The target, a U2A'/phosphoprotein 32 family A C-terminal domain-containing protein from Emiliania huxleyi: MSLEATIAQKTAGTDASEVLELVLDGVKASKVTGLNQFTKLKVLQLNGCGLTSLEEFPTLPNLQRLELADNALSDGLDHLQDAALMHLKASLPSLRELDMEGCAVAEEDAYRETVFEMLPQIKYLDGALAAARLLP

The starting binder, a nanobody: QVQLQESGGGLVQPGGSLRLSCTASESIFSLYNMGWYRQISGKERELVARIQALSSSTDYSDSVKGRFTITRDNTKNTVYLQMNSLKRGDTAVYYCNANAKTRRGERDIWGQGTQVTVSS

A model of the two together, with the target as the first chain:
Amino acid sequence: MSLEATIAQKTAGTDASEVLELVLDGVKASKVTGLNQFTKLKVLQLNGCGLTSLEEFPTLPNLQRLELADNALSDGLDHLQDAALMHLKASLPSLRELDMEGCAVAEEDAYRETVFEMLPQIKYLDGALAAARLLP
Amino acid sequence: QVQLQESGGGLVQPGGSLRLSCTASESIFSLYNMGWYRQISGKERELVARIQALSSSTDYSDSVKGRFTITRDNTKNTVYLQMNSLKRGDTAVYYCNANAKTRRGERDIWGQGTQVTVSS
């Protein structure tokens, strides 16, 4: 079942503008589309979806937690920074928690520094508090 | 690490009121379900009131319904417990709790407690 079809199924009978949480773990998709109408969404889970790109990520003004664990984000940290993180900074202004553990990009040496630098609004990355990056 | 700072406990006469406050150390407070629990001497810790992170739905123990009100202010990272019509049986150590379930498991954080004593 596609991402769009699963979203429609999970939100049947509810106005999209009133949905606060979407759990879409394991739904196969290469990128995230079709969520712009979820203007009150606070929590979005997309773990294990096979995502290869965060390009064109929807604008979700109230989203506070985004889980993207175990996806296929493997094009390197420079690509993530240039292609995704700058866009997410603008698109997810309320974001506080981000989880990308289990993606190949998360194994790179400057990963935590780059993500917190590009997304100063977040407090937790991969379950760990931002302040931890400041302690040697 | 998120830390919780409680305040507002003290001594009050039966029928009196107190307001407890609990402030979280981090700005992610809004993602936590917040609650107040109490431990009456010689008894297990019990739920008093809780407020959900996303929906702001509230839940109260039967012994405090109509007398206690939980509220939260996400801009101040603070949860409150307004306690009215206090009874001697409300004497306890009151604990603030912050709870969130994520992919990583449960984050369950407790304050150190504040003493409320209802006595004539």

Numbering is sequential along each chain, with no antibody scheme. All structures and binding effects here are computed rather than measured.

The site spans strands and loops of the target. The binder's CDR1 lies against target Q64, R96, E97 and Y124, and its CDR2 against target E21, K42 and V43. Arginines in CDR3 reach an acidic patch formed by target D70, E97, D99 and E101. Each mutant is made from, and compared with, the incumbent, the best design so far.

If we introduce Y32L in CDR1, the model shows steady binding. The tyrosine only grazes target Y124 and the leucine finds no lasting partner, so there seems little to lose in this pose. The starting design remains the incumbent.

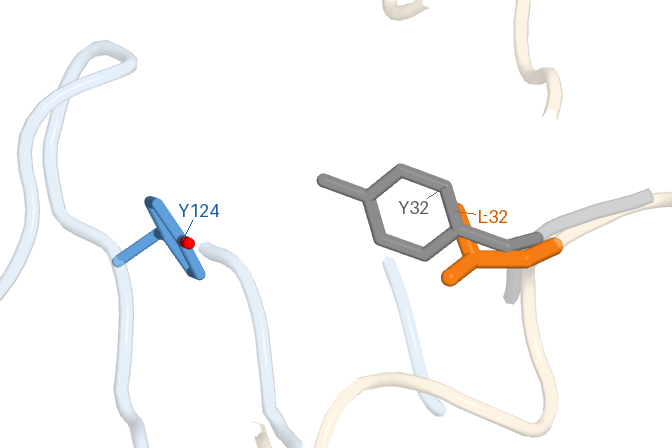
Y32L beside target Y124, with the old side chain gray, the new one orange and target residues blue. Only one of the repeated predictions is pictured each time, with dashes for its possible hydrogen bonds; the text follows the consensus of the predictions, so the two can differ.

For S30L in CDR1, the predicted change in binding is essentially none. The serine's hydrogen bond to target Q64 gives way to leucine packing against target K42 and Q64, plausibly an even trade. It is not kept.

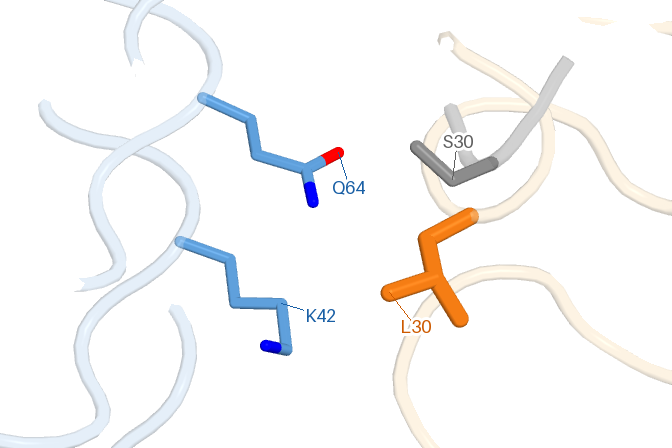
S30L with target K42 and Q64.

S27R/L31S in CDR1 is predicted to render the binder far less potent. Binder S27 only brushes target K123, while L31 rests against target Q64 and E97. The mutant cannot be placed reliably. Lost leucine packing or an arginine near a lysine could each be responsible.

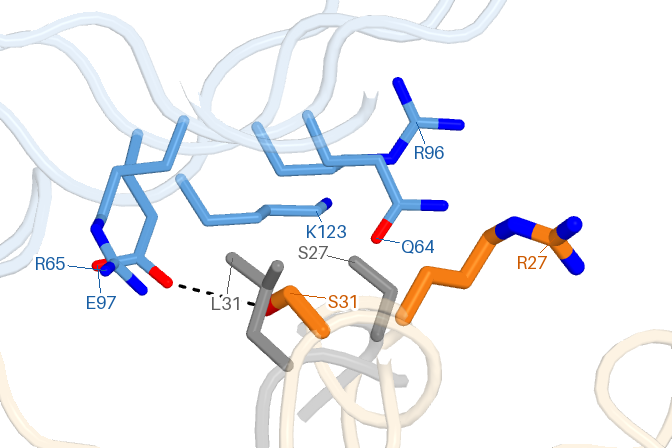
S27R/L31S with target Q64, R65, R96, E97 and K123.

The expectation for L54I/R107L, in CDR2 and CDR3, is weaker binding. Binder L54 sits against target E21, K42 and V43, and R107 forms a salt bridge with target E97 while leaning on Y124. Leucine cannot supply that charge, but the new pose is uncertain and the two effects cannot be separated.

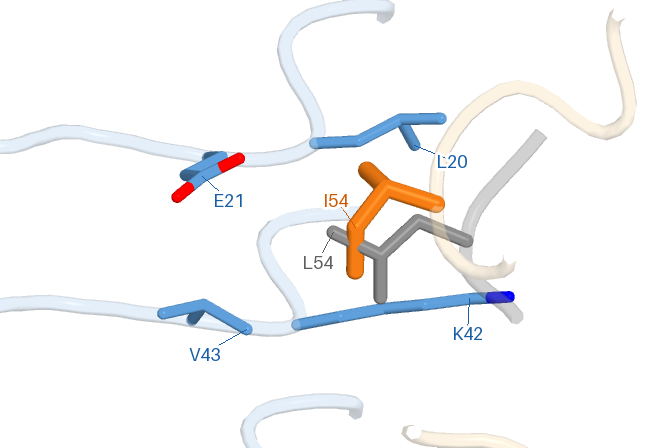
L54I with target L20, E21, K42 and V43.

Modelled binding with I28D/R103P, in CDR1 and CDR3, worsens. Binder I28 lies against target R96 and Y124, and R103 pairs with target D70, D99 and E101. Proline removes that positive charge and constrains the backbone, though no dependable pose emerges to show which substitution matters.

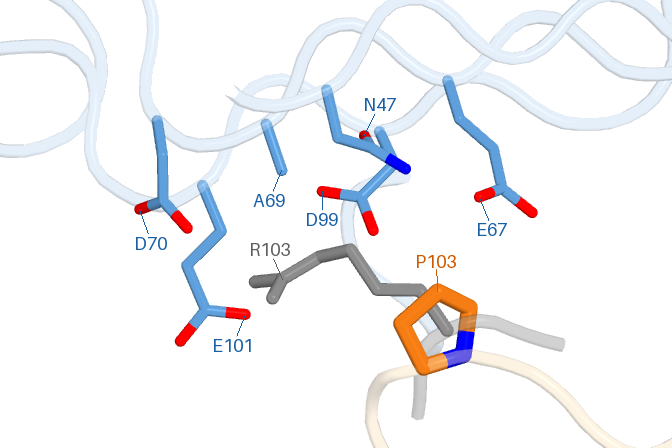
R103P with target N47, E67, A69, D70, D99 and E101.

With E26F in CDR1, predicted affinity decreases. The glutamate only skims target K123 and L129, and the mutant's placement is unresolved. A lost attraction to the lysine is possible, but such faint contacts do not explain the result.

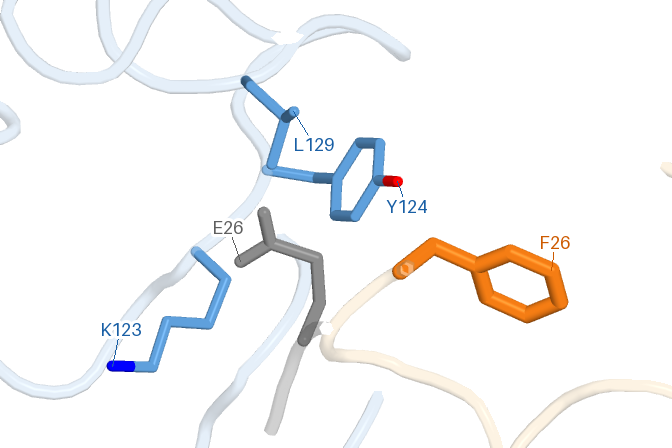
E26F with target K123, Y124 and L129.

If we introduce I28D alone, we see looser predicted binding, so it can do harm without the proline. The pose is again uncertain. A short, charged aspartate is probably a poor replacement for a hydrophobic side chain beside the ring of target Y124.

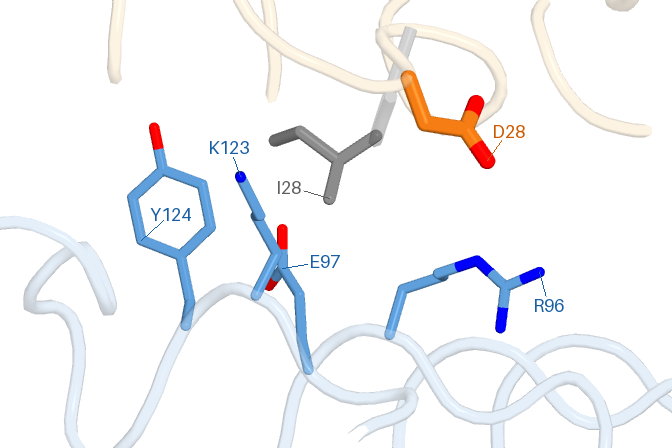
I28D, laid onto the earlier design's pose, with target R96, E97, K123 and Y124.

For S55M/R103K, in CDR2 and CDR3, computed binding stays about level. Either residue at binder position 55 just reaches target L20. The lysine gives up the arginine's salt bridges and only brushes target N47, E67 and D99, so a nearby positive charge may be enough. The incumbent is unchanged.

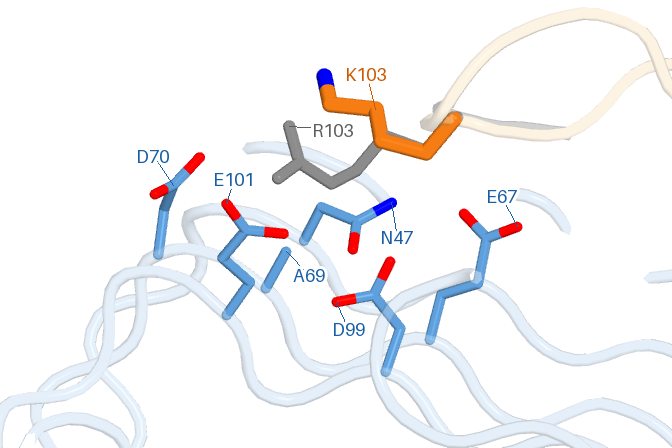
R103K with target N47, E67, A69, D70, D99 and E101.

A53W in CDR2 is predicted to make the binder more potent. The alanine has no stable contact, whereas the tryptophan spreads across target K42, V43 and Q64, probably covering surface that was unused. CDR1 also shifts: L31 trades target E97 for R96 and Y124, and binder Y32 gains a hydrogen bond to target Y124. This mutant becomes the incumbent.

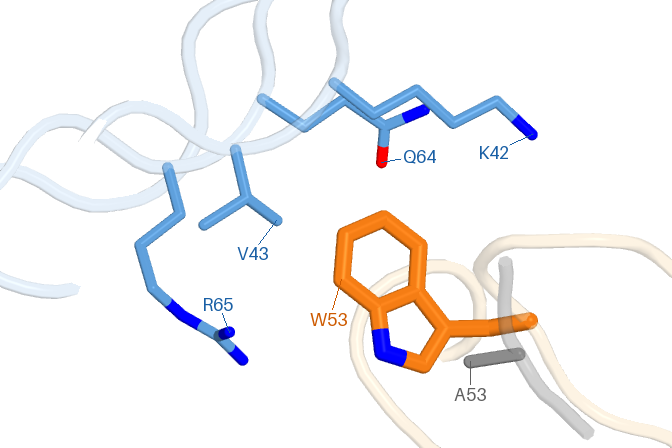
A53W with target K42, V43, Q64 and R65.

The model suggests that Y32W/W53H, in CDR1 and CDR2, greatly weakens binding. Position 32 loses the tyrosine that hydrogen-bonds to target Y124, and position 53 gets a smaller, more polar ring to cover target K42, V43 and Q64. Either could matter, and no reliable pose settles the question.

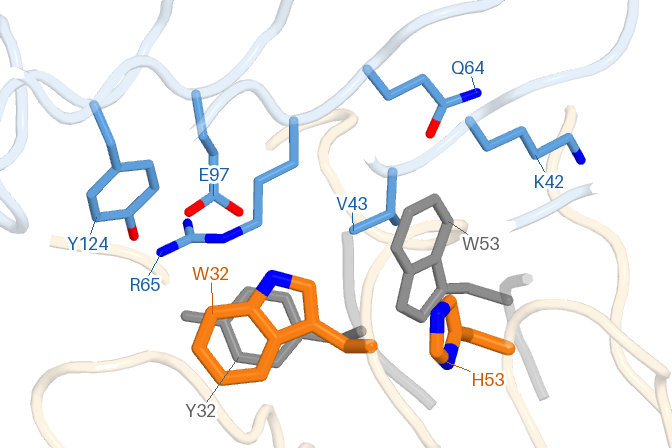
Y32W/W53H with target K42, V43, Q64, R65, E97 and Y124.

Predicted binding with T102I/R103T in CDR3 worsens. Position 102 makes only glancing contacts before and after. At 103, salt bridges to target D70 and D99 are replaced by hydrogen bonds to target E67 and D99. Since a mutant carrying lysine here held steady, the lost charge is a reasonable suspect, although the isoleucine may contribute.

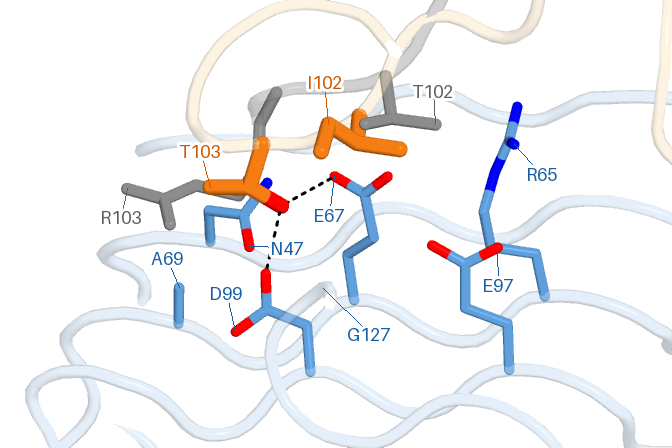
T102I/R103T with target N47, R65, E67, A69, E97, D99 and G127.

With W53S in CDR2, expected affinity falls sharply. Serine keeps none of the tryptophan's packing against target K42, V43 and Q64, and binder L31 and Y32 both lose hold of target Y124. The large ring therefore appears to help seat CDR1 as well as making contacts of its own.

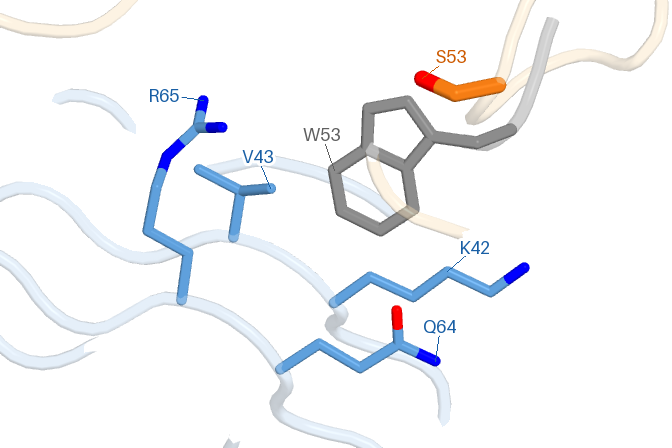
W53S with target K42, V43, Q64 and R65.

If we introduce R107F in CDR3, the model shows looser binding. The arginine pairs with target E97 and lies against Y124, whereas phenylalanine engages neither, despite the chance of aromatic stacking. The hydrogen bonds from binder S30 and Y32 also disappear.

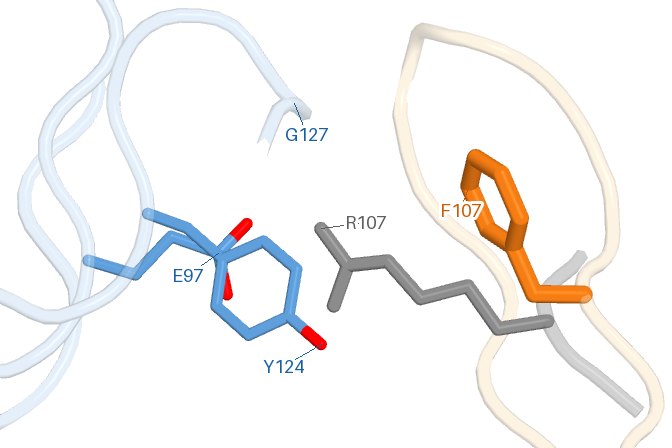
R107F with target E97, Y124 and G127.

For R107T, the predicted direction of binding is downward. Threonine makes no lasting target contact, and binder L31 slips off target Y124. With both an aromatic and a small polar residue falling short, this position seems to need arginine's reach and positive charge.

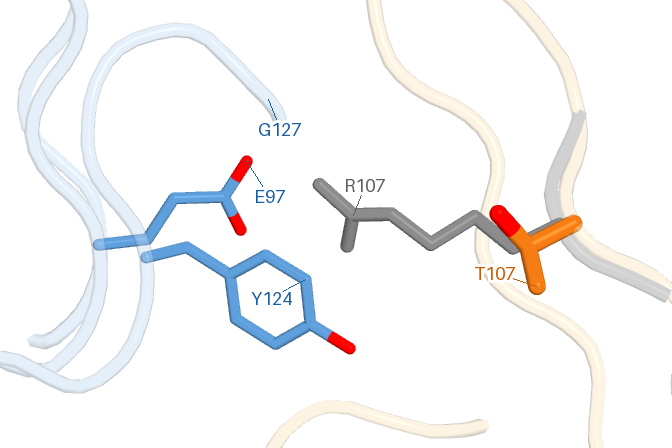
R107T with target E97, Y124 and G127.

A100D/R104H in CDR3 is predicted to render the binder more potent. Binder A100 has no regular partner, but the aspartate forms a salt bridge with target R65, despite lying near the like charge of target E97. The histidine gives up the arginine's salt bridges to target D99 and E101, hydrogen-bonds to D99, and keeps the packing against target D126 and G127. Binder R103 takes up target E101. Neither substitution is tested alone, so they share the credit and enter the incumbent together.

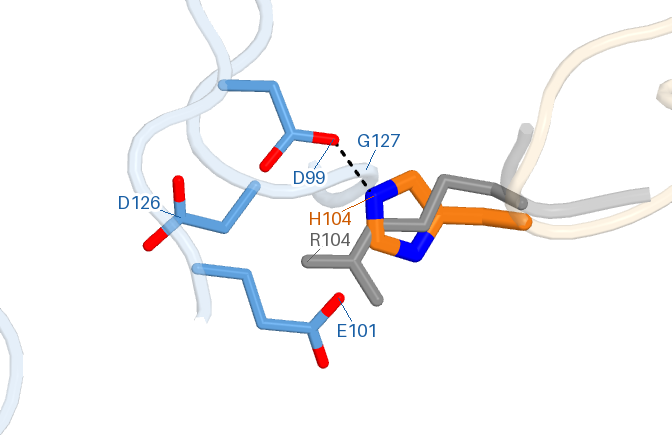
R104H with target D99, E101, D126 and G127.

The computed result is that L54W in CDR2 weakens binding. Leucine nestles against target L20, E21 and K42, with a backbone hydrogen bond to K42. Tryptophan merely grazes L20, and binder I28 loses target K123 and Y124. New contacts elsewhere, including a salt bridge from binder E26 to target K123, evidently do not compensate. The ring is probably too bulky for this spot.

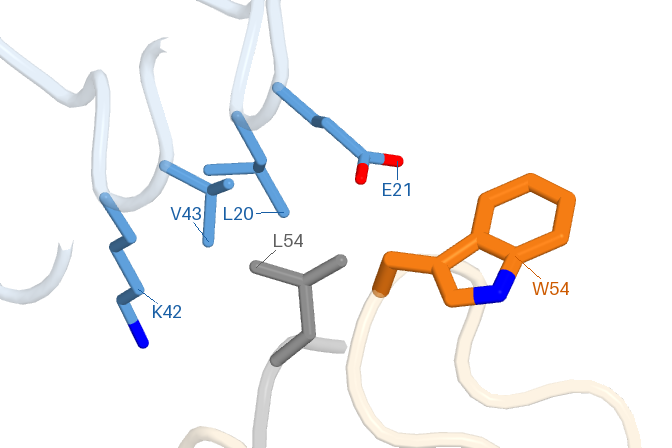
L54W with target L20, E21, K42 and V43.

Modelled binding with F29S in CDR1 holds. Neither side chain has a persistent target contact, which fits the lack of effect. The incumbent keeps its phenylalanine.

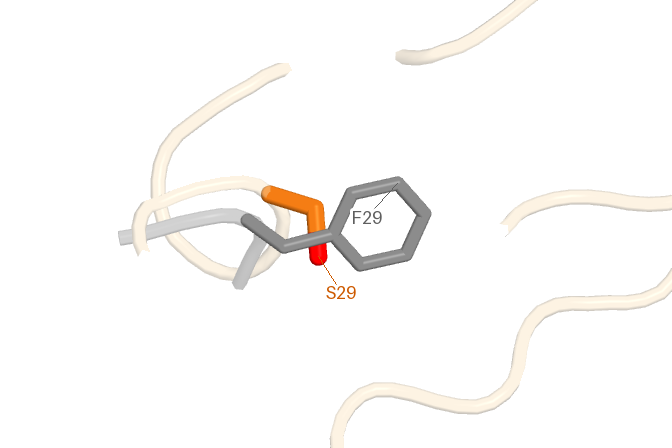
F29S, with no target residue close enough to be drawn.

The best design overall carries A53W/A100D/R104H. It is predicted to bind far better than the start, with moderate confidence in the modelled interface.

Its sequence: QVQLQESGGGLVQPGGSLRLSCTASESIFSLYNMGWYRQISGKERELVARIQWLSSSTDYSDSVKGRFTITRDNTKNTVYLQMNSLKRGDTAVYYCNANDKTRHGERDIWGQGTQVTVSS

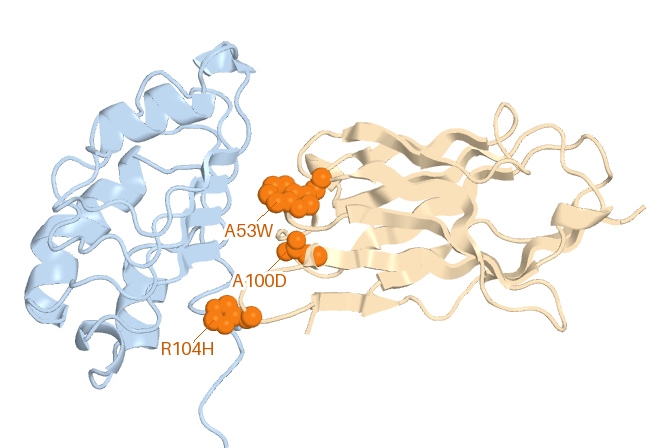
The final complex, target pale blue and binder pale orange, with side chains that differ from the start as orange spheres.

The predictions favor a binder that combines close packing with well-placed charges. In CDR2, they favor a large aromatic at 53, covering target K42, V43 and Q64, and a leucine beside it at 54. In CDR1, they favor hydrophobic I28 and L31 around target Y124, with Y32 hydrogen-bonding to it, although the evidence for 31 and 32 is indirect. In CDR3, they favor arginine at 107 for target E97, probably a positive residue at 103 for the acidic patch, and the pairing of D100, facing target R65, with H104, facing target D99.

The changes to avoid are shrinking 53, enlarging 54 to tryptophan, putting aspartate at 28 or phenylalanine at 26, and removing the charge at 107. Binder positions 29, 30 and 55 appear tolerant of the substitutions tried, with no predicted gain.